# Mutations in a nanobody modelled against a bacterial BON domain-containing protein

The starting design was a 123-residue nanobody (VHH) that sat against its target, a bacterial BON domain-containing protein, mainly through its CDR2 and CDR3 loops. Every structure and binding outcome described here was computed rather than measured.

Target sequence: MVVGGAAGGGYYVGKDQRSVGQISDDTAITARINSHYLRDPDIKSRDIDVDTYQGVVTLHGTVPSTQALGRAIAIAKATKGVKQVVSKLSVAPGQ

Starting design: QVQLVESGGGLVQAGGSLRLSCAASGRTSSIKTMGWFRQAPGKERESVAAIILIIAYMHYADSVKGRFTISRDNSKNTVYLQMNSLKPEDTAVYYCAAKDSAFNPYPKWYGYWGQGTQVTVSS

Predicted complex (target, then binder):
């Protein structure tokens, strides 16, 4: 099944292999993770970009410490629907 | 390699309506989220509305819910912002933005931007 097929999304032809239901689920996962980051006092949610693809969460951006790095990853892993977390976060102390 | 062009801004009285358009051109196949930001003088640029194009998942700032509607035209690579019941506090430069991944409310994560269109709402 082709998600976002050629006719339905002139922007999306040929790149995204997910069904509409998978994309909806992934969008919900991203929203949950962002909500958790927003509520966390030691994570600057504006410095992390979250993208989810077929339950695999990729985290981009920076965190202020290795402790914050571990916590950001742990929050994502504990979020409903997440199958795997790929961290591309870097530590930027004093930021 | 992606160009975004806004149109539809202008001067309108409070209670009025405007419809903004954002036409995307160039290498648009990677774009997954498009949205509208606005910036009033002396304020930070803020998210107004966004749409994840393939599933039509829509996000709205609380201040515009029920008044603004984001939509898209798949045949023209165009995203619209219908702004109804306009208030003076909606006065700002409105920017179209695009991103190759999921929605994010912060401007720093958007890789493509239009030049902006002025919306002025008089009392």
């Amino acid at each position: 099944m082709v998600v976002g097929g050629a006719a339905g999304g002139g922007y999306y032809v040929g790149k995204d292999q997910r069904s509409v239901g998978q994309i909806s689920d992934d969008t919900a996962i991203t929203a949950r993770i962002n909500s958790h980051y927003l509520r966390d006092p030691d994570i600057k949610s504006r410095d992390i970009d979250v993208d989810t693809y077929q339950g695999v969460v990729t985290l981009h951006g920076t965190v202020p410490s290795t402790q914050a790095l571990g916590r950001a990853i742990a929050i994502a892993k504990a979020t409903k629907g997440v199958k795997q977390v790929v961290s591309k976060l870097s530590v930027a102390p004093g930021q | 390699q992606v160009q975004l062009v806004e149109s539809g801004g202008g001067l309108v009285q409070a209670g009025g309506s405007l419809r903004l358009s954002c036409a995307a051109s160039g290498r648009t196949s990677s774009i997954k989220t498009m949205g509208w930001f606005r910036q009033a003088p002396g304020k930070e640029r803020e998210s107004v509305a966004a749409i994840i194009l393939i599933i039509a998942y829509m996000h709205y700032a609380d201040s515009v819910k029920g008044r603004f509607t984001i939509s898209r035209d798949n045949s023209k690579n165009t995203v619209y912002l219908q702004m109804n019941s306009l208030k003076p506090e909606d006065t700002a430069v409105y920017y179209c933005a695009a991103k190759d991944s999921a929605f994010n409310p912060y401007p720093k994560w958007y890789g493509y931007w239009g030049q902006g269109t002025q919306v002025t709402v008089s009392s």

Numbering is sequential along each chain, not by an antibody scheme, and residues belong to the binder unless identified as the target's.

In CDR2, Ile52, Ile54, Ile55 and Tyr57 covered a helical patch formed by target Val20, Ile23 and Thr27, while Leu53 met target Tyr11. CDR3 lay along the aspartate-rich stretch from target Arg46 to Asp51. Lys99 and Lys108 formed salt bridges with target Asp49 and Asp47, respectively, and framework Glu44 paired with target Arg46. Each trial modified the current lead, initially this design, and was compared with it.

## A102S

For A102S, the predicted binding verdict was neutral. In CDR3, Ser102 kept the backbone hydrogen bond from Ala102 to target Asp51, added a side-chain bond to it and contacted target Thr30. The pose shifted, bringing Ser29 against target Lys15. These additions yielded no clear benefit, and alanine was retained.

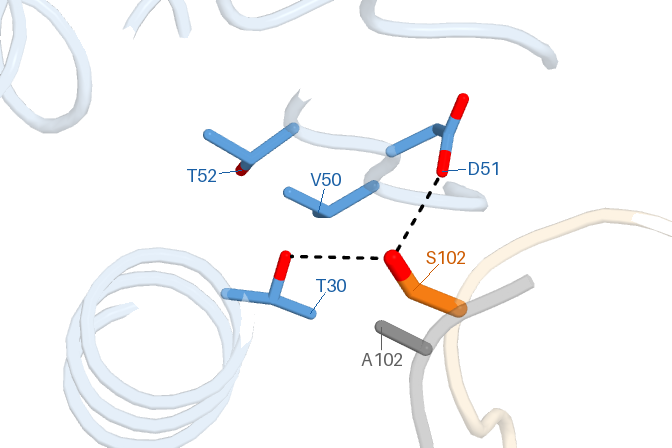
A102S with target Thr30, Asp51 and Thr52, showing the old side chain in gray, the new in orange and target residues in blue. In every panel, a dashed line is a polar contact in that particular model; the text follows the consensus of the predictions, so the two can differ.

## S101A+N104V

With S101A+N104V, recognition of the target was predicted to deteriorate. In CDR3, Ser101 had rested against target Asp51 and Asn104 had hydrogen-bonded to target Asp49. The variant could not be placed reliably and was discarded. Removing polar groups beside these carboxylates may have been costly, but neither mutation was tested alone.

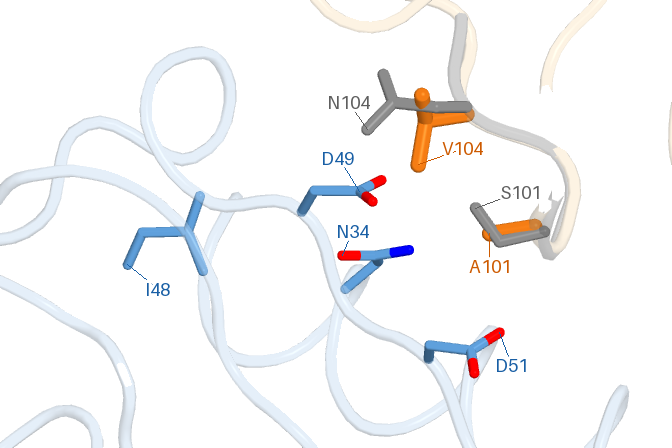
S101A+N104V with target Asn34, Ile48, Asp49 and Asp51.

## K32R+L53I

K32R+L53I emerged as a winner for predicted binding, by a large margin, and became the current lead. In CDR1, Lys32 had grazed target Asp16, whereas Arg32 lay near the similarly charged target Arg18. Ile53 gave up the contact of Leu53 with target Tyr11, and in the shifted pose Ala102 packed against target Asp51. These contacts did not readily explain the gain, which belonged to the pair jointly.

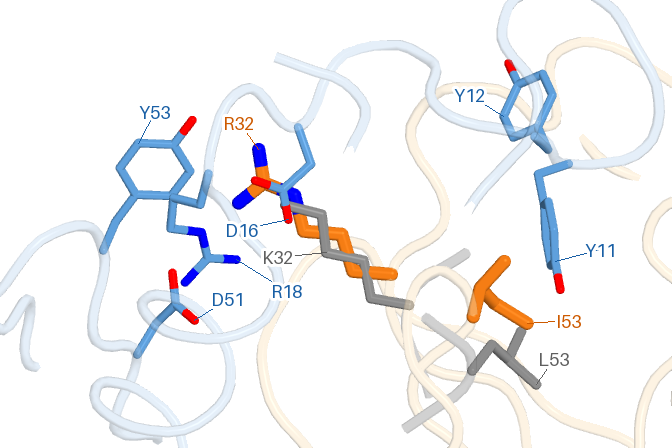
K32R+L53I with target Tyr11, Asp16, Arg18 and Asp51.

## I52M

According to the model, binding after I52M moved neither up nor down. Methionine covered target Thr27 as isoleucine had, suggesting that either hydrophobic side chain could serve. The pose changed: Thr28 and Ile53 reached target Tyr11, Arg32 formed a salt bridge with target Asp16, and Ala102 lost its packing against target Asp51. The mutation was not kept.

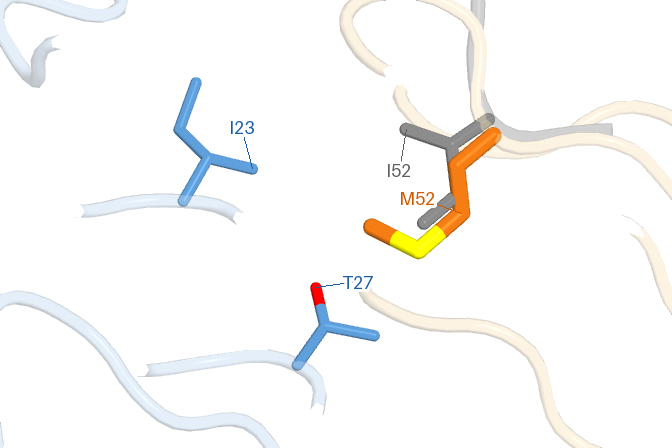
I52M with target Ile23 and Thr27.

## I55P

Owing to I55P, the modelled complex weakened greatly. Pro55 still touched target Val20 and Ile23, but the binder moved and neighbouring Ile54 lost contact with target Ile23. Proline restricts the backbone and lacks an amide hydrogen, so it may have distorted CDR2. Ile55 was retained.

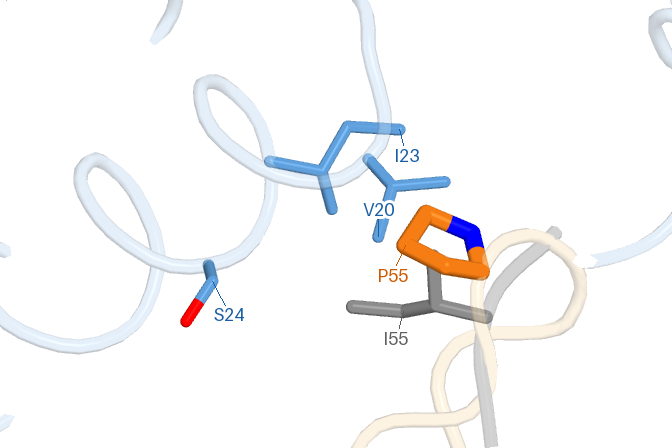
I55P with target Val20, Ile23 and Ser24.

## I55V+S101G+A102P+W109Y

Given I55V+S101G+A102P+W109Y, predicted binding dropped sharply. Ile55 had contacted target Val20 and Ile23, Ser101 and Ala102 had met target Asp51, and Trp109 had lain across target Asp47, Ile48, Asp49, His60 and Gly61. No dependable arrangement emerged for the rejected variant. Proline cannot donate a backbone hydrogen bond and tyrosine offers less surface than tryptophan, but the individual effects were unresolved.

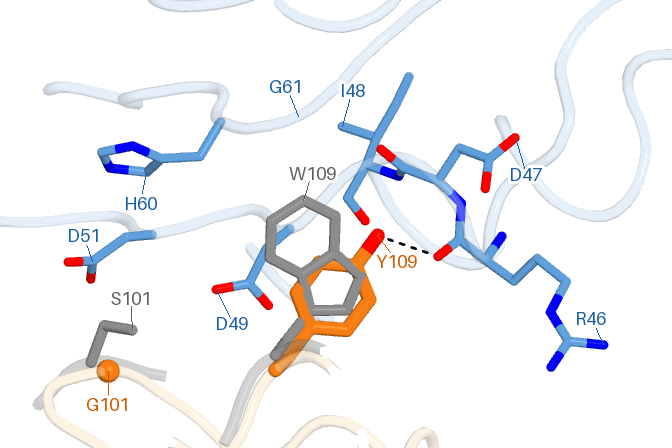
W109Y and S101G with target Arg46, Asp49, Asp51 and His60.

## R32Q

For R32Q, the computed binding verdict was unfavorable, and arginine stayed. Gln32 only brushed target Arg18, removing the close approach of like charges. However, the binder shifted, bringing Ile53 and Ile54 onto target Tyr11 while Ala102 lost its backbone hydrogen bond and packing with target Asp51. Arginine may therefore have supported a pose that seated CDR3 well.

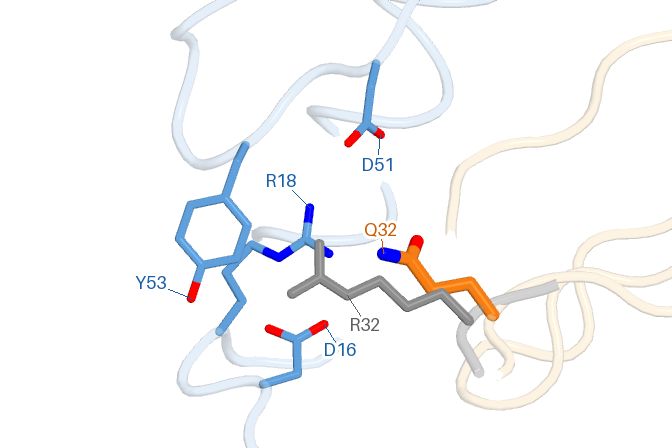
R32Q with target Asp16, Arg18, Asp51 and Tyr53.

## I55V+G111S

With I55V+G111S, recognition was expected to deteriorate. The smaller Val55 still met target Val20 and Ile23, and CDR3 position 111 made no persistent contact before or after. Ile54 reached target Tyr12 in an altered pose. The contacts left the decline unexplained, and the pair was dropped.

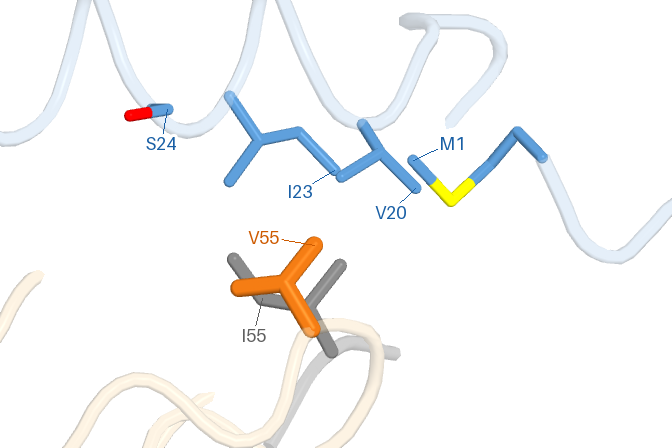
I55V with target Val20, Ile23 and Ser24.

## Y106Q

Y106Q proved a heavy loser for predicted binding and was rejected. Tyr106 in CDR3 had lain against target Arg46, whereas the glutamine variant had no trustworthy placement. An aromatic ring can interact favorably with arginine's flat, positively charged group, and a small amide probably could not replace it.

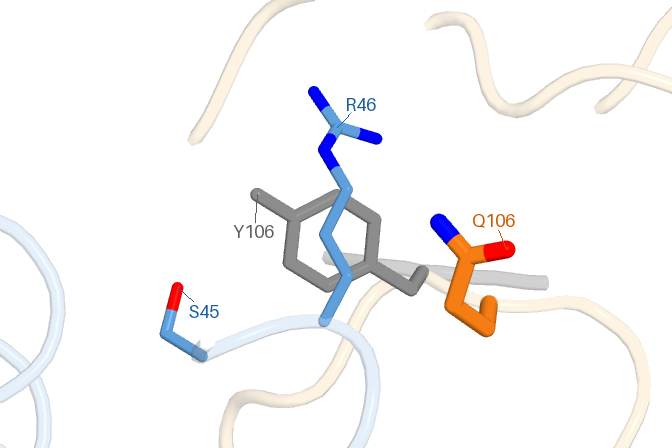
Y106Q with target Ser45 and Arg46.

## S29M+Y57F

In the model, binding after S29M+Y57F stayed about level with the current lead, and neither mutation was adopted. In CDR1, Met29 reached target Gly14, where serine had lacked a stable partner. Phe57 preserved the contact of Tyr57 with target Thr27, suggesting that the hydroxyl contributed little.

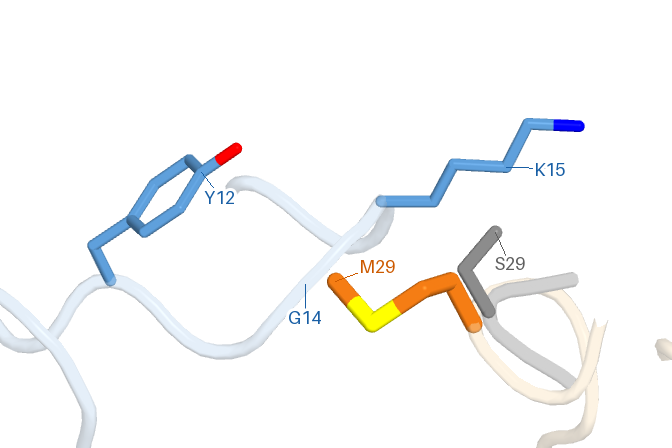
S29M with target Tyr12, Gly14 and Lys15.

## Y106L

As a result of Y106L, the predicted complex weakened severely. With the ring that had rested on target Arg46 removed, the binder could not be positioned with confidence. Together with the glutamine result, this suggested that neither polarity nor hydrophobicity alone could substitute for tyrosine, which was kept.

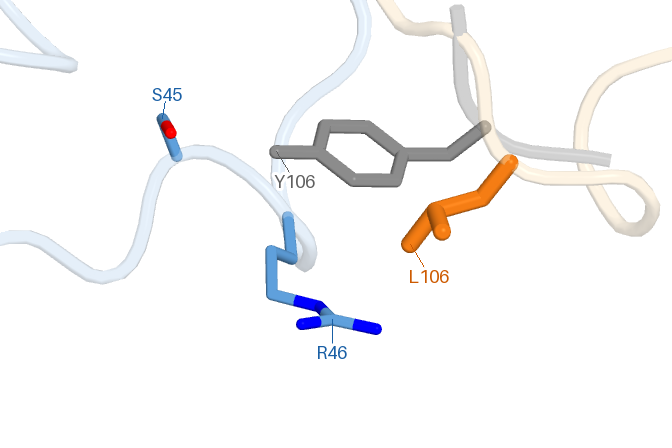
Y106L with target Ser45 and Arg46.

## A102D

Given A102D, predicted binding rose, and the mutation joined K32R+L53I in the current lead. Asp102 preserved alanine's packing against target Thr30 and Asp51 and its backbone hydrogen bond to the latter. In a shifted pose, it added hydrogen bonds to target Thr30 and the backbone of target Thr52. These apparently outweighed the cost of placing a negative charge near target Asp51.

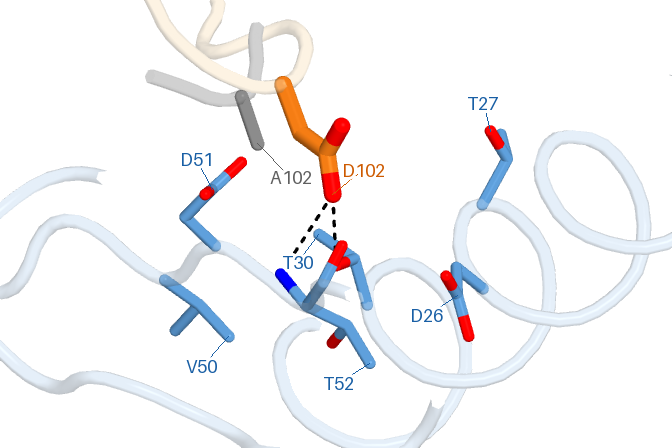
A102D with target Thr30, Asp51 and Thr52.

## D102N+F103H+Y106S+G111Y

For D102N+F103H+Y106S+G111Y, the predicted binding verdict was strongly unfavorable. Asn102 held target Thr30 but lost the bonds to target Asp51 and Thr52. His103, like phenylalanine, skimmed target Asn34, Ser106 still met target Arg46, and Tyr111 found no lasting partner.

The pose moved, with gains including a salt bridge from Arg32 to target Asp16, while Ile54 left that residue and Ser101 left target Tyr11. Losing the Tyr106 ring and the Asp102 bonds plausibly contributed to the decline. The set was discarded.

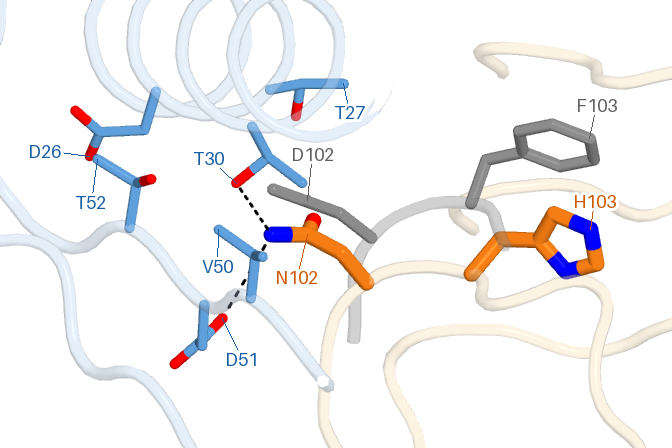
D102N and F103H with target Thr30, Asp51 and Thr52.

## D100N+S101E+N104G+Y106R

With D100N+S101E+N104G+Y106R, recognition was predicted to deteriorate markedly, and the current lead stood. Asp100 had been peripheral, but Ser101 and Asn104 had hydrogen-bonded to target Asp49, and Tyr106 had covered target Arg46. Glutamate near the target's aspartates and arginine near its arginine could both be repulsive, although the variant's placement was too uncertain to confirm this.

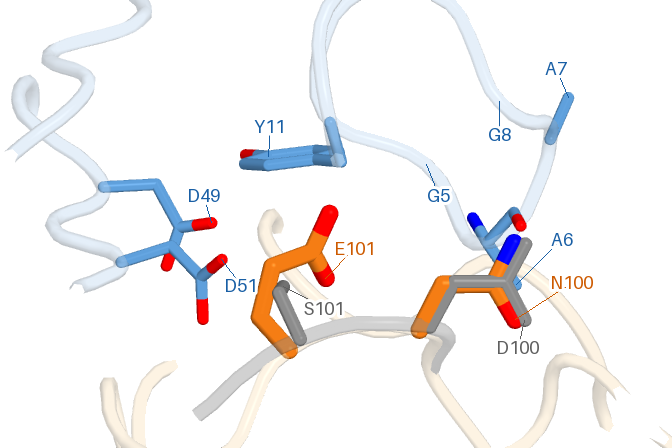
S101E and D100N, superimposed on the earlier pose, with target Ala6, Tyr11, Asp49 and Asp51.

## K99P+S101R+K108I+G111I

K99P+S101R+K108I+G111I lost heavily in predicted binding and was set aside. It removed the lysines paired with target Asp49 and Asp47, replaced the small serine beside target Asp51, and enlarged a glycine that had grazed target Gly5 and Ala6. No reliable pose resulted. Loss of the salt bridges was a plausible cause, though not an isolated one.

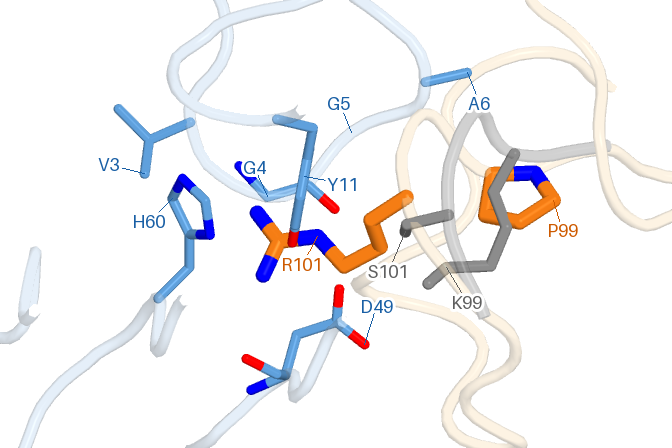
S101R and K99P, superimposed on the earlier pose, with target Tyr11, Asp49 and His60.

## Y57W+S101G+D102Q+K108S

According to the model, binding after Y57W+S101G+D102Q+K108S moved far downward. In the shifted pose, Trp57 still covered target Thr27, and Gln102 kept the hydrogen bonds of aspartate but not its packing against target Asp51. Gly101 lost the bond to target Asp49, and Ser108 merely brushed target Arg46. The missing salt bridge from Lys108 to target Asp47 may have mattered, but was not tested separately. None of the mutations was kept.

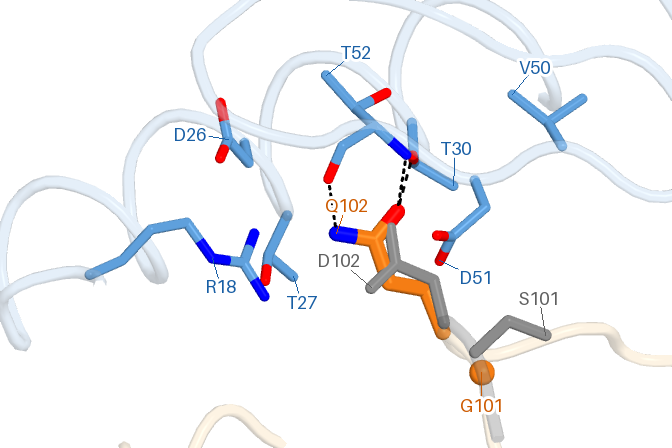
D102Q and S101G with target Thr30, Asp51 and Thr52.

## W109S

Owing to W109S, the computed complex weakened greatly, and tryptophan was retained. Trp109 had hydrogen-bonded to the backbone of target Arg46 and spread over target Asp47, Ile48, Asp49, His60 and Gly61. The variant gave no credible docking arrangement, presumably because serine was much too small to span that surface.

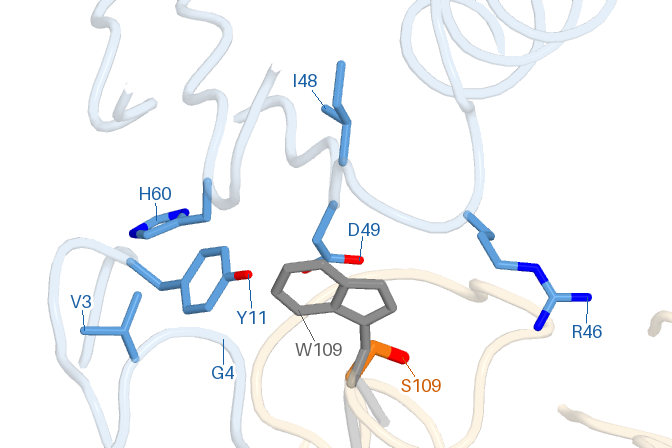
W109S, superimposed on the earlier pose, with target Arg46, Ile48, Asp49 and His60.

## I54L+K99R+D100N+S101G

Given I54L+K99R+D100N+S101G, predicted binding rose, and all four mutations entered the current lead. Leu54 maintained packing against target Asp16 and Ile23, and Arg99 preserved the salt bridge to target Asp49. Asn100 lost only glancing contacts, while Gly101 gave up serine's interactions with target Tyr11 and Asp49 and scarcely reached target Asp51.

As the pose adjusted, Tyr106 gained a hydrogen bond to target Ser45. Better seating of CDR3 may have explained the improvement, but no single mutation could be credited.

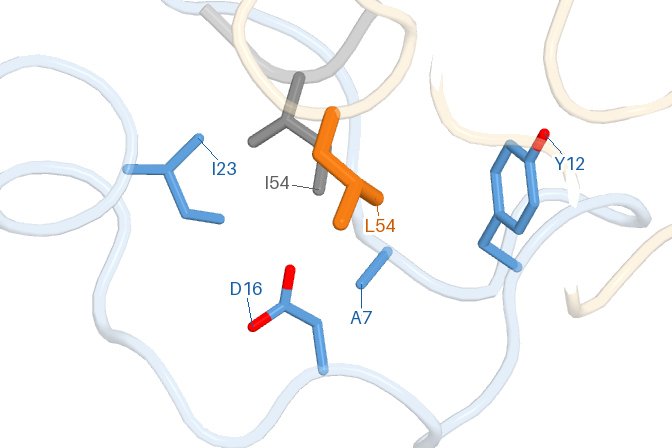
I54L with target Ala7, Tyr12, Asp16 and Ile23.

## S29D

For S29D, the modelled binding verdict was neutral, and serine remained. Ser29 had lightly touched target Lys15, but aspartate formed no lasting contact in the shifted pose despite its complementary charge. As with methionine earlier, the result suggested a peripheral position.

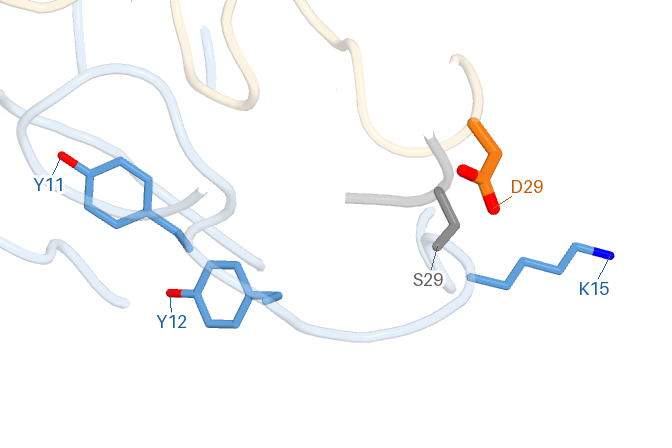
S29D with target Tyr11, Tyr12 and Lys15.

## The resulting design and the target's preferences

The best design carried K32R+L53I+I54L+K99R+D100N+S101G+A102D. Its predicted binding was far better than that of the starting design, and its interface was modelled with confidence.

Final design: QVQLVESGGGLVQAGGSLRLSCAASGRTSSIRTMGWFRQAPGKERESVAAIIILIAYMHYADSVKGRFTISRDNSKNTVYLQMNSLKPEDTAVYYCAARNGDFNPYPKWYGYWGQGTQVTVSS

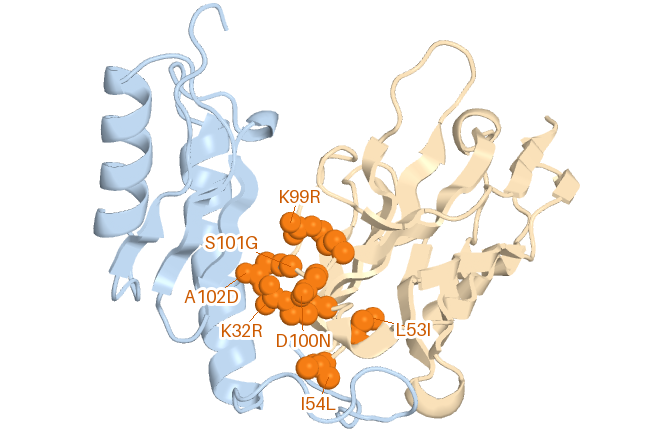
The whole final complex, with the target in pale blue, the binder in pale orange and side chains that differ from the start as orange spheres.

The predictions favored large aromatic side chains in CDR3: Trp109 across target Asp47 to Asp49, His60 and Gly61, and Tyr106 against target Arg46 and Ser45. Around them, the best design matched target Asp49 and Asp47 with positive Arg99 and Lys108, while Asn104 hydrogen-bonded to target Asp49, although these three positions were varied only in combinations. Position 102 favored aspartate, which bonded to target Thr30 and the backbone of target Thr52.

Outside CDR3, the favored design covered the target helix from Val20 to Thr27 with Ile52, Leu54, Ile55 and Tyr57, and similar hydrophobic residues were tolerated at 52, 54 and 57. Arginine was preferred to glutamine at 32, where it ultimately formed a salt bridge with target Asp51. Position 29 appeared permissive.

The predictions argued against glutamine or leucine at 106, a small residue at 109, proline at 55, and combinations that removed the positive charges at 99 or 108. An added contact did not guarantee better predicted binding, and a nearby like charge did not rule it out.